Designing a minibinder against AmmeMemoRadiSam system protein B

A histidine on a loop was the most distinctive residue of this site, with both helices of the starting binder gathered around it. It belonged to our target, AmmeMemoRadiSam system protein B from Desulfovibrio. Nothing here was measured experimentally: structures and binding outcomes alike were computational predictions.

The target sequence: MHLRQPAVAGRFYTDVPADLRAEVESFLKQGAALPASALAAGDADRLAGLMLPHAGHVYSGRVIGATLAHVRLPRTVFLLCPNHTGLGTPLSVWPAGAWQTPLGPVPVDGEMARLLCEADEDFSADVMGHVREHSIEVLLPFLQVCAGDAPLHVVPVCVGTGQAPCCAPPASVWPGCWNAAGSATAGAPCCWSART

The starting minibinder, 83 residues long: GGARVRVRQVGDNIRVDVTYGGLSETIERPLLSASPDEIFERALALFRDRIPRRGLDYLPFYDSFLDAFYDEFDAFYRRLLAQ

This is the structural model for those sequences.
Amino acid sequence: MHLRQPAVAGRFYTDVPADLRAEVESFLKQGAALPASALAAGDADRLAGLMLPHAGHVYSGRVIGATLAHVRLPRTVFLLCPNHTGLGTPLSVWPAGAWQTPLGPVPVDGEMARLLCEADEDFSADVMGHVREHSIEVLLPFLQVCAGDAPLHVVPVCVGTGQAPCCAPPASVWPGCWNAAGSATAGAPCCWSART
Amino acid sequence: GGARVRVRQVGDNIRVDVTYGGLSETIERPLLSASPDEIFERALALFRDRIPRRGLDYLPFYDSFLDAFYDEFDAFYRRLLAQ
């Protein structure tokens, strides 16, 4: 039902589809020529989580490409971002539909989004935290190119200032949480705060 | 009226000046370890409470700051790499 239009296309990256694809492919090709980083090393099918920059492609594209060139994506990718706008709920989960990019729509895993919100009441179905937030958006063209013809679904989560630590991405938390939701069982959430 | 951002090198540091609506903040970081994303988030934190206290809306600040900030960082890094 919800279709998110890009907020920063034409500003943080080109909104011309062919140019965007070529730019992303170039960054991934450059990244594939580099040695894998420690964060992307090992079993690409079992990688639990990554921390990526979220600036415009001029700055971030080399790092994003160097990291993602050595990774195989699961069918569902949880994408966490900071809340820069101050809009929306404190732990904002985009509930369904898709996020539009110049390369086409990226579907949201609505079932996983629902399960996340049901498992922990601190998470809320909300679009307002995301509509102007560039952080997840700038990564999507890379994910689309990396996935190719393979299915790709996302669960976008926007984390407000001072929110639960399980949604903050320190390296020590990420590997454990993402392992539980790895590519073989992409349906299970890997990390959130459990309160009784 | 939009946010104005200036990014420059001062010694071994990067210095970022941000002005909006009569408010100003300066953020300084070591050049070799500086992260544009971190500086962006710090600037938003410094302005988040001050903008409403001046009777101004946060979103117009945010929209203009987003563009100005990354345009100025792009220009700064292009100048740095051209040397």
């Amino acid at each position: 039902m919800h279709l998110r239009q890009p907020a920063v296309a034409g500003r943080f990256y080109t909104d011309v589809p062919a140019d965007l694809r070529a730019e992303v492919e170039s960054f991934l090709k450059q990244g594939a020529a580099l040695p894998a980083s420690a964060l992307a090393a090992g079993d690409a099918d079992r990688l639990a989580g990554l921390m990526l920059p979220h600036a415009g492609h001029v700055y971030s594209g080399r790092v994003i490409g160097a990291t993602l060139a050595h990774v195989r994506l699961p069918r569902t990718v949880f994408l966490l971002c900071p809340n820069h706008t101050g809009l929306g709920t404190p732990l904002s989960v985009w509930p369904a539909g898709a996020w539009q990019t110049p390369l086409g729509p990226v579907p949201v895993d609505g079932e996983m989004a629902r399960l996340l919100c049901e498992a922990d009441e601190d998470f809320s179905a909300d679009v307002m935290g995301h509509v102007r937030e560039h952080s997840i958006e700038v990564l999507l063209p890379f994910l689309q190119v990396c996935a190719g013809d393979a299915p790709l679904h996302v669960v976008p989560v926007c984390v407000g200032t001072g929110q639960a630590p399980c949604c903050a991405p320190p390296a020590s938390v990420w590997p454990g949480c993402w392992n539980a939701a790895g590519s073989a069982t992409a349906g299970a959430p890997c990390c959130w705060s459990a309160r009784t | 009226g939009g946010a104005r951002v200036r990014v420059r090198q001062v010694g071994d540091n990067i210095r970022v000046d941000v002005t909006y609506g009569g408010l100003s903040e300066t953020i300084e970081r070591p050049l070799l370890s500086a992260s544009p994303d971190e500086i962006f988030e710090r600037a938003l934190a410094l302005f988040r409470d001050r903008i409403p206290r001046r009777g101004l809306d946060y979103l117009p600040f945010y929209d203009s700051f987003l563009d100005a900030f990354y345009d100025e960082f792009d220009a700064f890094y292009r100048r740095l790499l051209a040397q």

That histidine was target H84. From binder helix 1, F40 and L44 lay against it and E41 hydrogen-bonded to it, while D37 and R48 reached target H54 and T161. Binder helix 2 ran from target T85 and L87, past R132, R11 and F12, to Y59. Each candidate was made from, and compared with, the best design so far, which I call the reference. All mutations were in the binder.

1. Think of F40A+R48Q+L66K as a large downgrade to predicted binding. In the reference, binder F40 had rested against target H84 and H134, R48 had hydrogen-bonded to target T161, and L66 had touched target F12 and H134. The candidate could not be placed reliably. Removing a ring and putting a charge against aromatic side chains plausibly hurt, although I could not separate the effects.

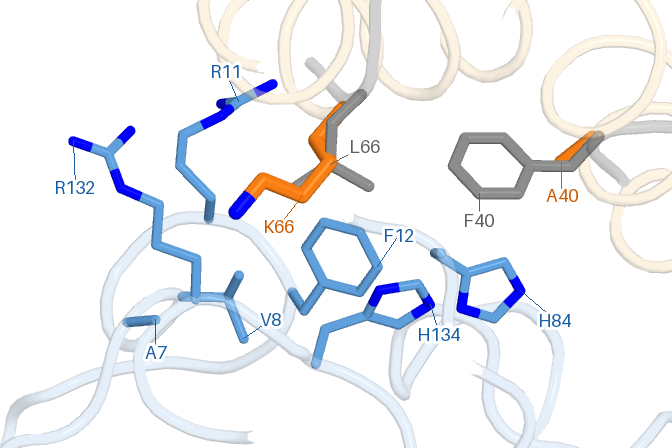
L66K and F40A near target F12, H84 and H134, with old side chains in gray, new ones in orange and target residues in blue. Dashes in these pictures mark polar contacts in a single prediction; a bond that most other predictions lack is treated as absent in the text.

2. Against the target, the L59Y+Y62R+L66M form was predicted to perform worse than the reference. All three positions sat on helix 2, where L59 had met target L87, Y62 had covered target H84 and T85, and L66 had met target F12 and H134. No dependable complex emerged. Perhaps a flexible, charged arginine was a poor substitute for the flat tyrosine ring.

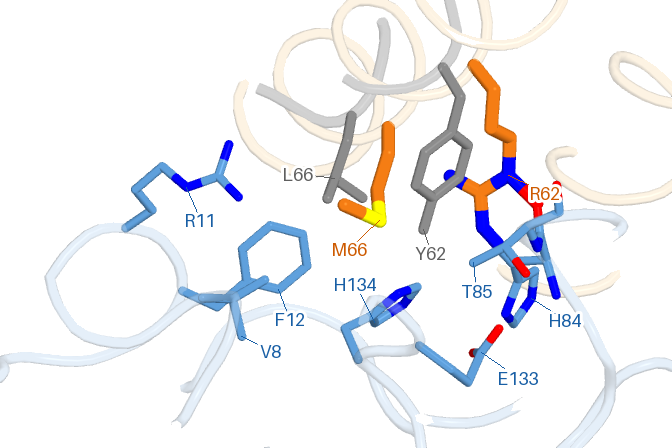
Y62R and L66M beside target F12, H84, T85 and H134.

3. The outcome of E41D+F73Y was a predicted gain in binding, and this candidate became the reference. On helix 1, the shorter acid kept the hydrogen bond to target H84. On helix 2, F73 had only grazed target Y59, whereas tyrosine settled against it. Binder D74 also gained a hydrogen bond and packing with that target ring, and binder Y77 reached target V58. I suspected a closer fit around target Y59, though either mutation could have contributed.

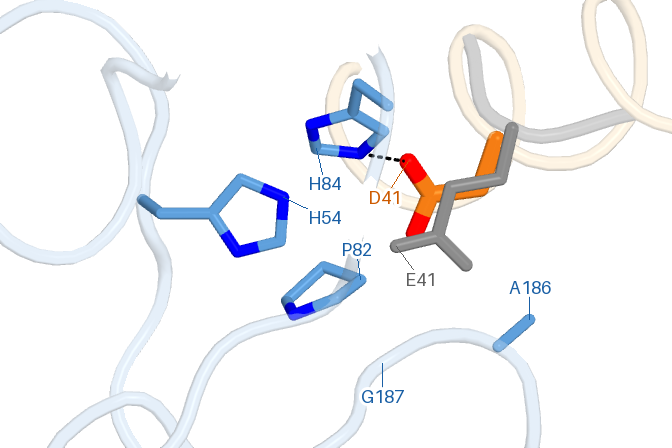
E41D with target H54, P82 and H84.

4. Benchmarked against the reference, the E38V+F61L variant ranked lower for predicted binding. Neither position, on helices 1 and 2 respectively, touched the target consistently before or after. Elsewhere, binder D41 and Y62 gained hydrogen bonds, while binder Y58 lost its bond to the target H84 backbone and D74 stopped packing against target Y59. These mixed changes did not explain the loss.

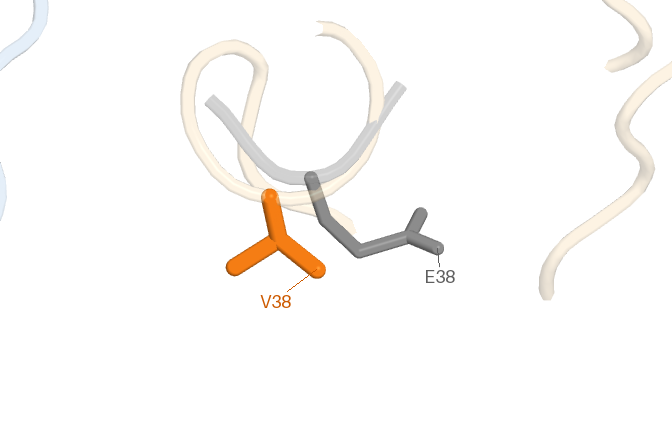
E38V, with no target residue close enough to be drawn.

5. The way I saw it, Y62S+Y70I+D74M was a heavy loss for modelled binding. Along helix 2, Y62 had lain against target H84 and T85, Y70 had contacted target F12 and Y59, and D74 had hydrogen-bonded to target Y59. The candidate's position on the target was uncertain. Giving up two broad rings and a hydrogen-bond acceptor probably removed too much support from this helix.

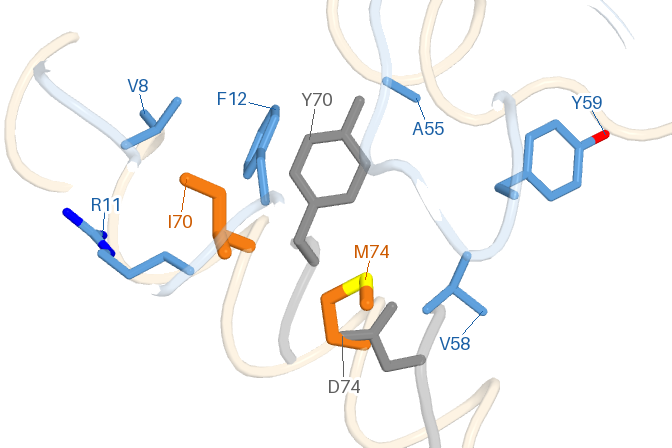
Y70I and D74M near target R11, F12, A55 and Y59.

6. Think of P36W+D37Q+D41A as a steep downgrade to computed binding. On helix 1, P36 had touched target Y59, D37 had hydrogen-bonded to the backbone of target H54 and A55, and D41 had bonded to target H84. There was no trustworthy new arrangement to inspect. Alanine could not supply a side-chain hydrogen bond, and the two larger replacements may have crowded a close approach.

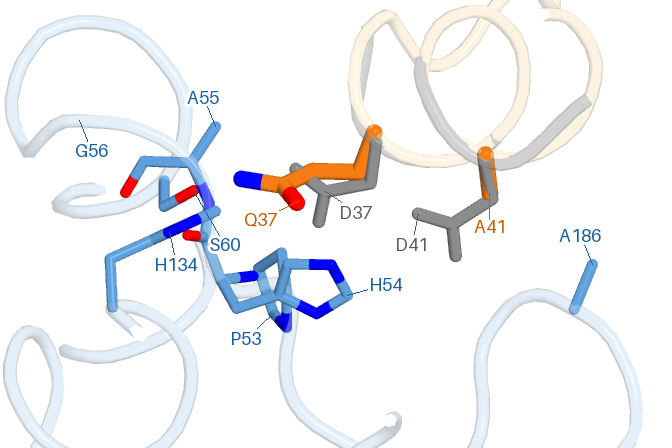
D37Q and D41A, laid onto the earlier design's pose, near target P53, H54 and A55.

7. Against the target, the R48H+Y70I+D74V form performed far worse than the reference in the predictions, and its placement remained unresolved. Binder R48 had reached target T161, a distance histidine might not span. Binder Y70 had packed with target F12 and Y59, and D74 had offered the latter a hydrogen bond that a valine side chain could not. As in candidate 5, I suspected that aliphatic replacements suited this patch poorly.

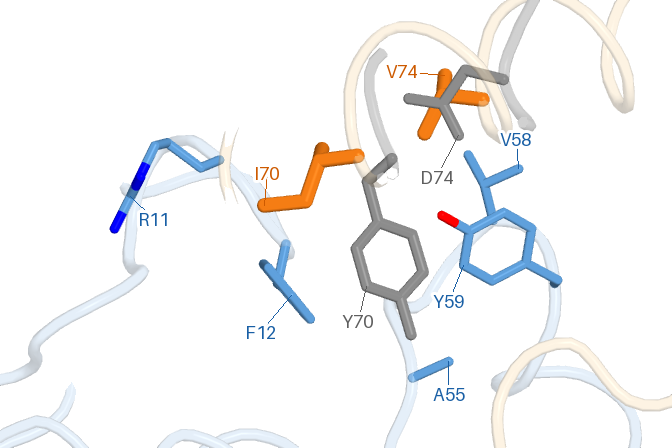
Y70I and D74V beside target F12, V58 and Y59.

8. The outcome of D41H+Y58G+D67Q was a large predicted loss of binding. Binder D41 and Y58 had hydrogen-bonded to target H84, the latter through that residue's backbone, and binder D67 had formed a salt bridge with target R11. With no reliable model of the new contacts, I could only infer that losing both acids, and perhaps loosening helix 2 with glycine, was costly.

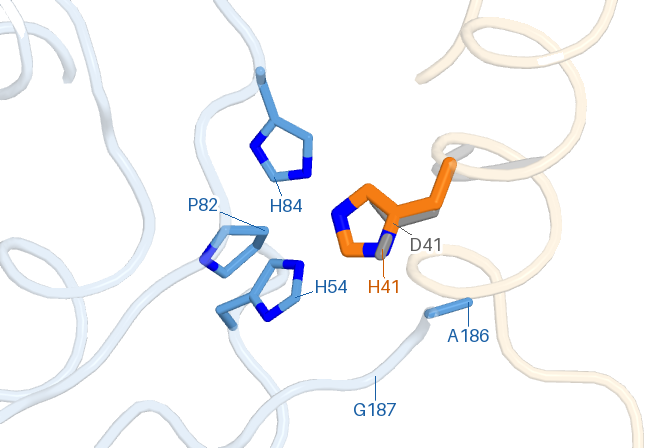
D41H, superimposed on the earlier design's pose, with target H54, P82 and H84.

9. Benchmarked against the reference, the F40A+L59F+Y70F variant ranked lower for computed binding. Alanine gave up the contacts of F40 with target H84 and H134. Binder F59 kept target L87 and R132 and added T85, while F70 moved from target F12 and Y59 to A55. Binder D74 also lost its hydrogen bonds to target Y59. New bonds from binder Y62 to the target backbone apparently did not compensate, and candidate 3 remained the reference.

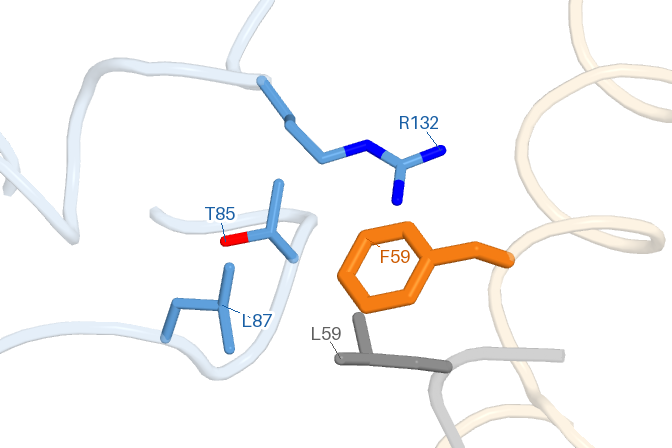
L59F among target T85, L87 and R132.

10. The way I saw it, E38V+D49E+D63E was a gain for predicted binding, and all three mutations were carried forward. On helix 2, E63 preserved the salt bridge to target R132, possibly more comfortably with its longer reach. On helix 1, position 38 went from no stable contact to brushing target A186, and position 49 stayed unengaged. Binder D41 added a hydrogen bond to target H54, but it had also done so in candidate 4, which shared E38V, so that bond alone was no explanation.

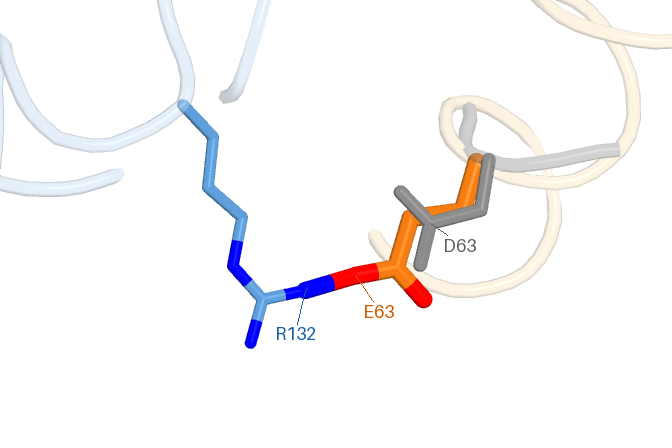
D63E and target R132.

11. Think of I39L+Y58Q+R79E as an upgrade to modelled binding, one that gave us a new reference. Glutamine on helix 2 retained the tyrosine's hydrogen bond to the target H84 backbone and its contact with target T85, and added target G86. Next door, binder L59 gained a backbone-to-backbone hydrogen bond with target T85. The slimmer side chain may have let the helix approach this loop, although binder F40 lost touch with target H134. Binder positions 39 and 79 made no lasting contact in either form.

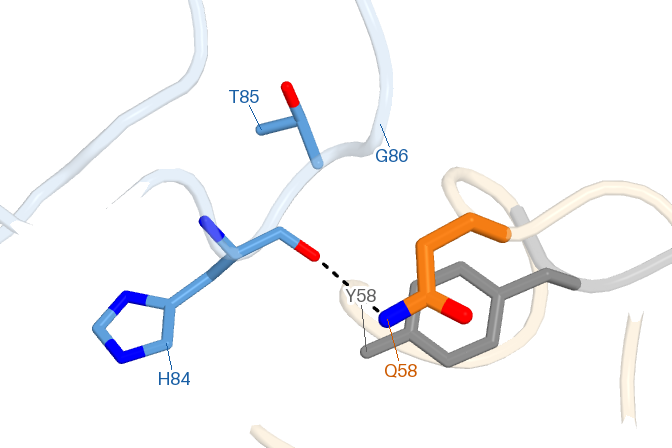
Y58Q alongside target H84, T85 and G86.

12. Against the target, the V38H+D41H form was predicted to perform far worse than the reference. Binder position 38 had no consistent partner before or after. H41 kept the aspartate's hydrogen bonds to target H54 and H84 and even packed against both, so the contacts did not account for the drop. A compact negative charge may simply have suited two histidines better than a third histidine did, though V38H could have shared the blame.

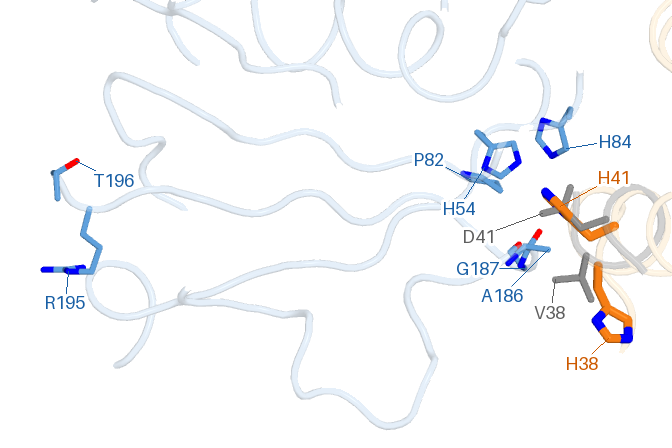
D41H and V38H near target H54, H84, A186 and R195.

13. The outcome of S35G+R53A+D67W was a computed gain in binding, and this candidate took over as the reference. On helix 2, D67 had held target R11 through a salt bridge and a backbone hydrogen bond. Tryptophan instead spread across target V8, R11 and F12, and binder Y70 gained a backbone hydrogen bond to target R11. A broad ring plausibly suited both the nonpolar neighbours and the arginine. Neither G35, in a binder loop, nor A53, on helix 1, engaged the target any more than its predecessor, but indirect effects remained possible.

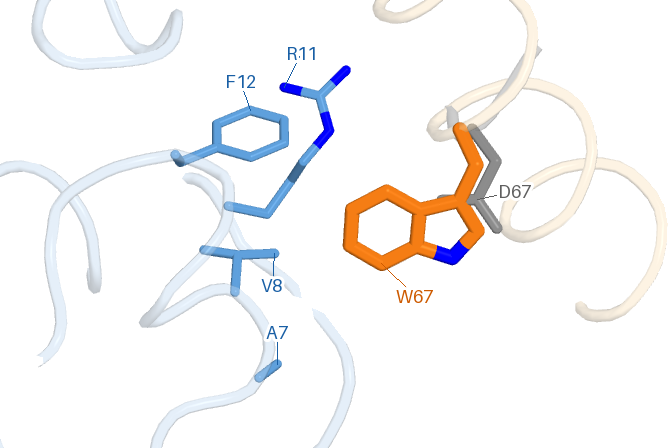
D67W with target A7, V8, R11 and F12.

14. Benchmarked against the reference, the F40A+Q58M+L59F variant ranked far lower for predicted binding, with no convincing bound arrangement. Binder F40 had leaned on target H84, Q58 had bonded to that residue's backbone, and L59 had nestled among target T85, L87 and R132. Candidate 9 had suffered less with the same F40A+L59F pair. That cast suspicion on losing the glutamine's hydrogen bond, although the references differed too.

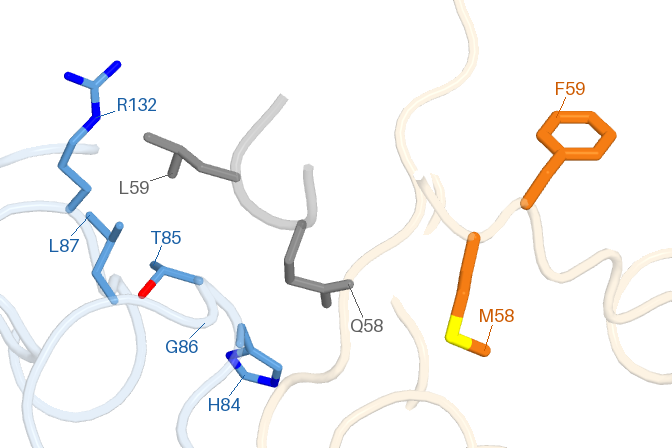
L59F and Q58M, laid onto the earlier design's pose, beside target H84, T85, L87 and R132.

15. The way I saw it, P36A+F40Y+D74N was a severe loss for expected binding. Binder P36 had contacted target Y59, F40 had contacted target H84, and D74 had combined a salt bridge to target R11 with a hydrogen bond to target Y59. The new contacts could not be established. Neutral asparagine could not preserve a salt bridge, which offered one possible cause alongside altered packing on helix 1.

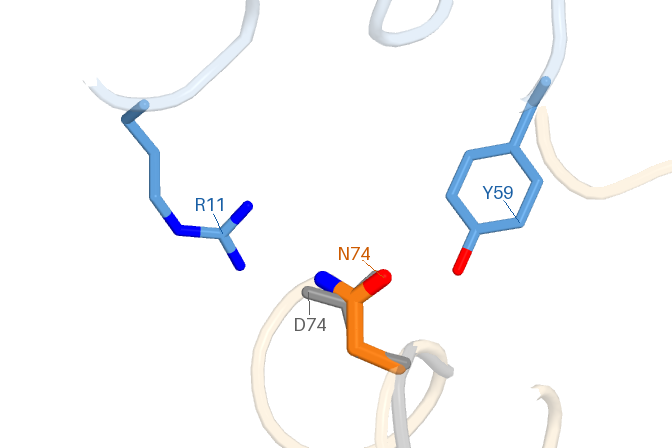
D74N, superimposed on the earlier design's pose, with target R11 and Y59.

16. Think of P36I+W67M as a major downgrade to predicted binding. Isoleucine still touched target Y59, as proline had. Methionine, however, kept only target R11 from the tryptophan's patch, leaving target V8 and F12 behind. Binder Y70 and D74 also lost their hydrogen bond and salt bridge, respectively, to target R11. I read this as support for a large ring at position 67, though replacing proline might also have disturbed helix 1.

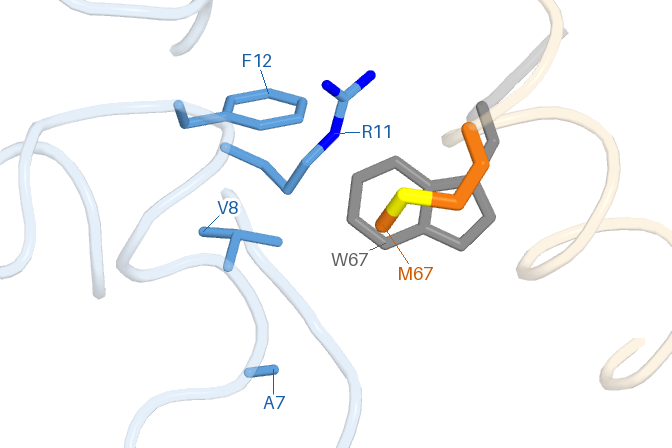
W67M with target A7, V8, R11 and F12.

The best design overall was candidate 13, carrying S35G+E38V+I39L+E41D+D49E+R53A+Y58Q+D63E+D67W+F73Y+R79E. Its predicted binding ranked far above that of the start, and its interface was modelled with confidence.

The final sequence: GGARVRVRQVGDNIRVDVTYGGLSETIERPLLSAGPDVLFDRALALFRERIPARGLDQLPFYESFLWAFYDEYDAFYRELLAQ

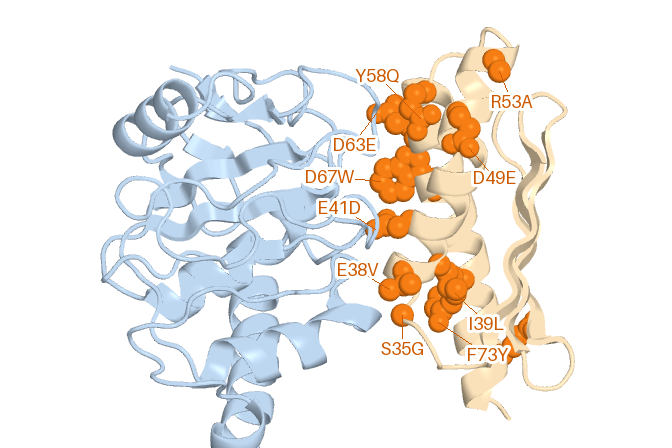
The whole final complex, with the target in pale blue, the binder in pale orange and side chains that differ from the start as orange spheres.

So what did this target want? On binder helix 1, the predictions favored short acids, D37 against the target H54 backbone and D41 bonded to target H54 and H84. Nonpolar F40 and L44 covered target H84, and the long R48 reached target T161. On helix 2, they favored polar Q58, nonpolar L59 and aromatic Y62 along the target's H84 to L87 loop, with acidic E63 facing target R132.

Further along, they favored broad hydrophobic side chains, binder L66, W67 and Y70, around target F12, with the binder acids D71 and D74 paired to target R11. Target Y59 was enclosed by binder P36, Y70, Y73 and Y77 and hydrogen-bonded to D74.

The changes to avoid in the binder appeared to be shrinking F40, removing the acids at 41 or 74, and replacing the rings at 62, 67 or 70 with nonaromatic side chains. Because mutations always came in groups, each of these was an inference about what the predictions favored.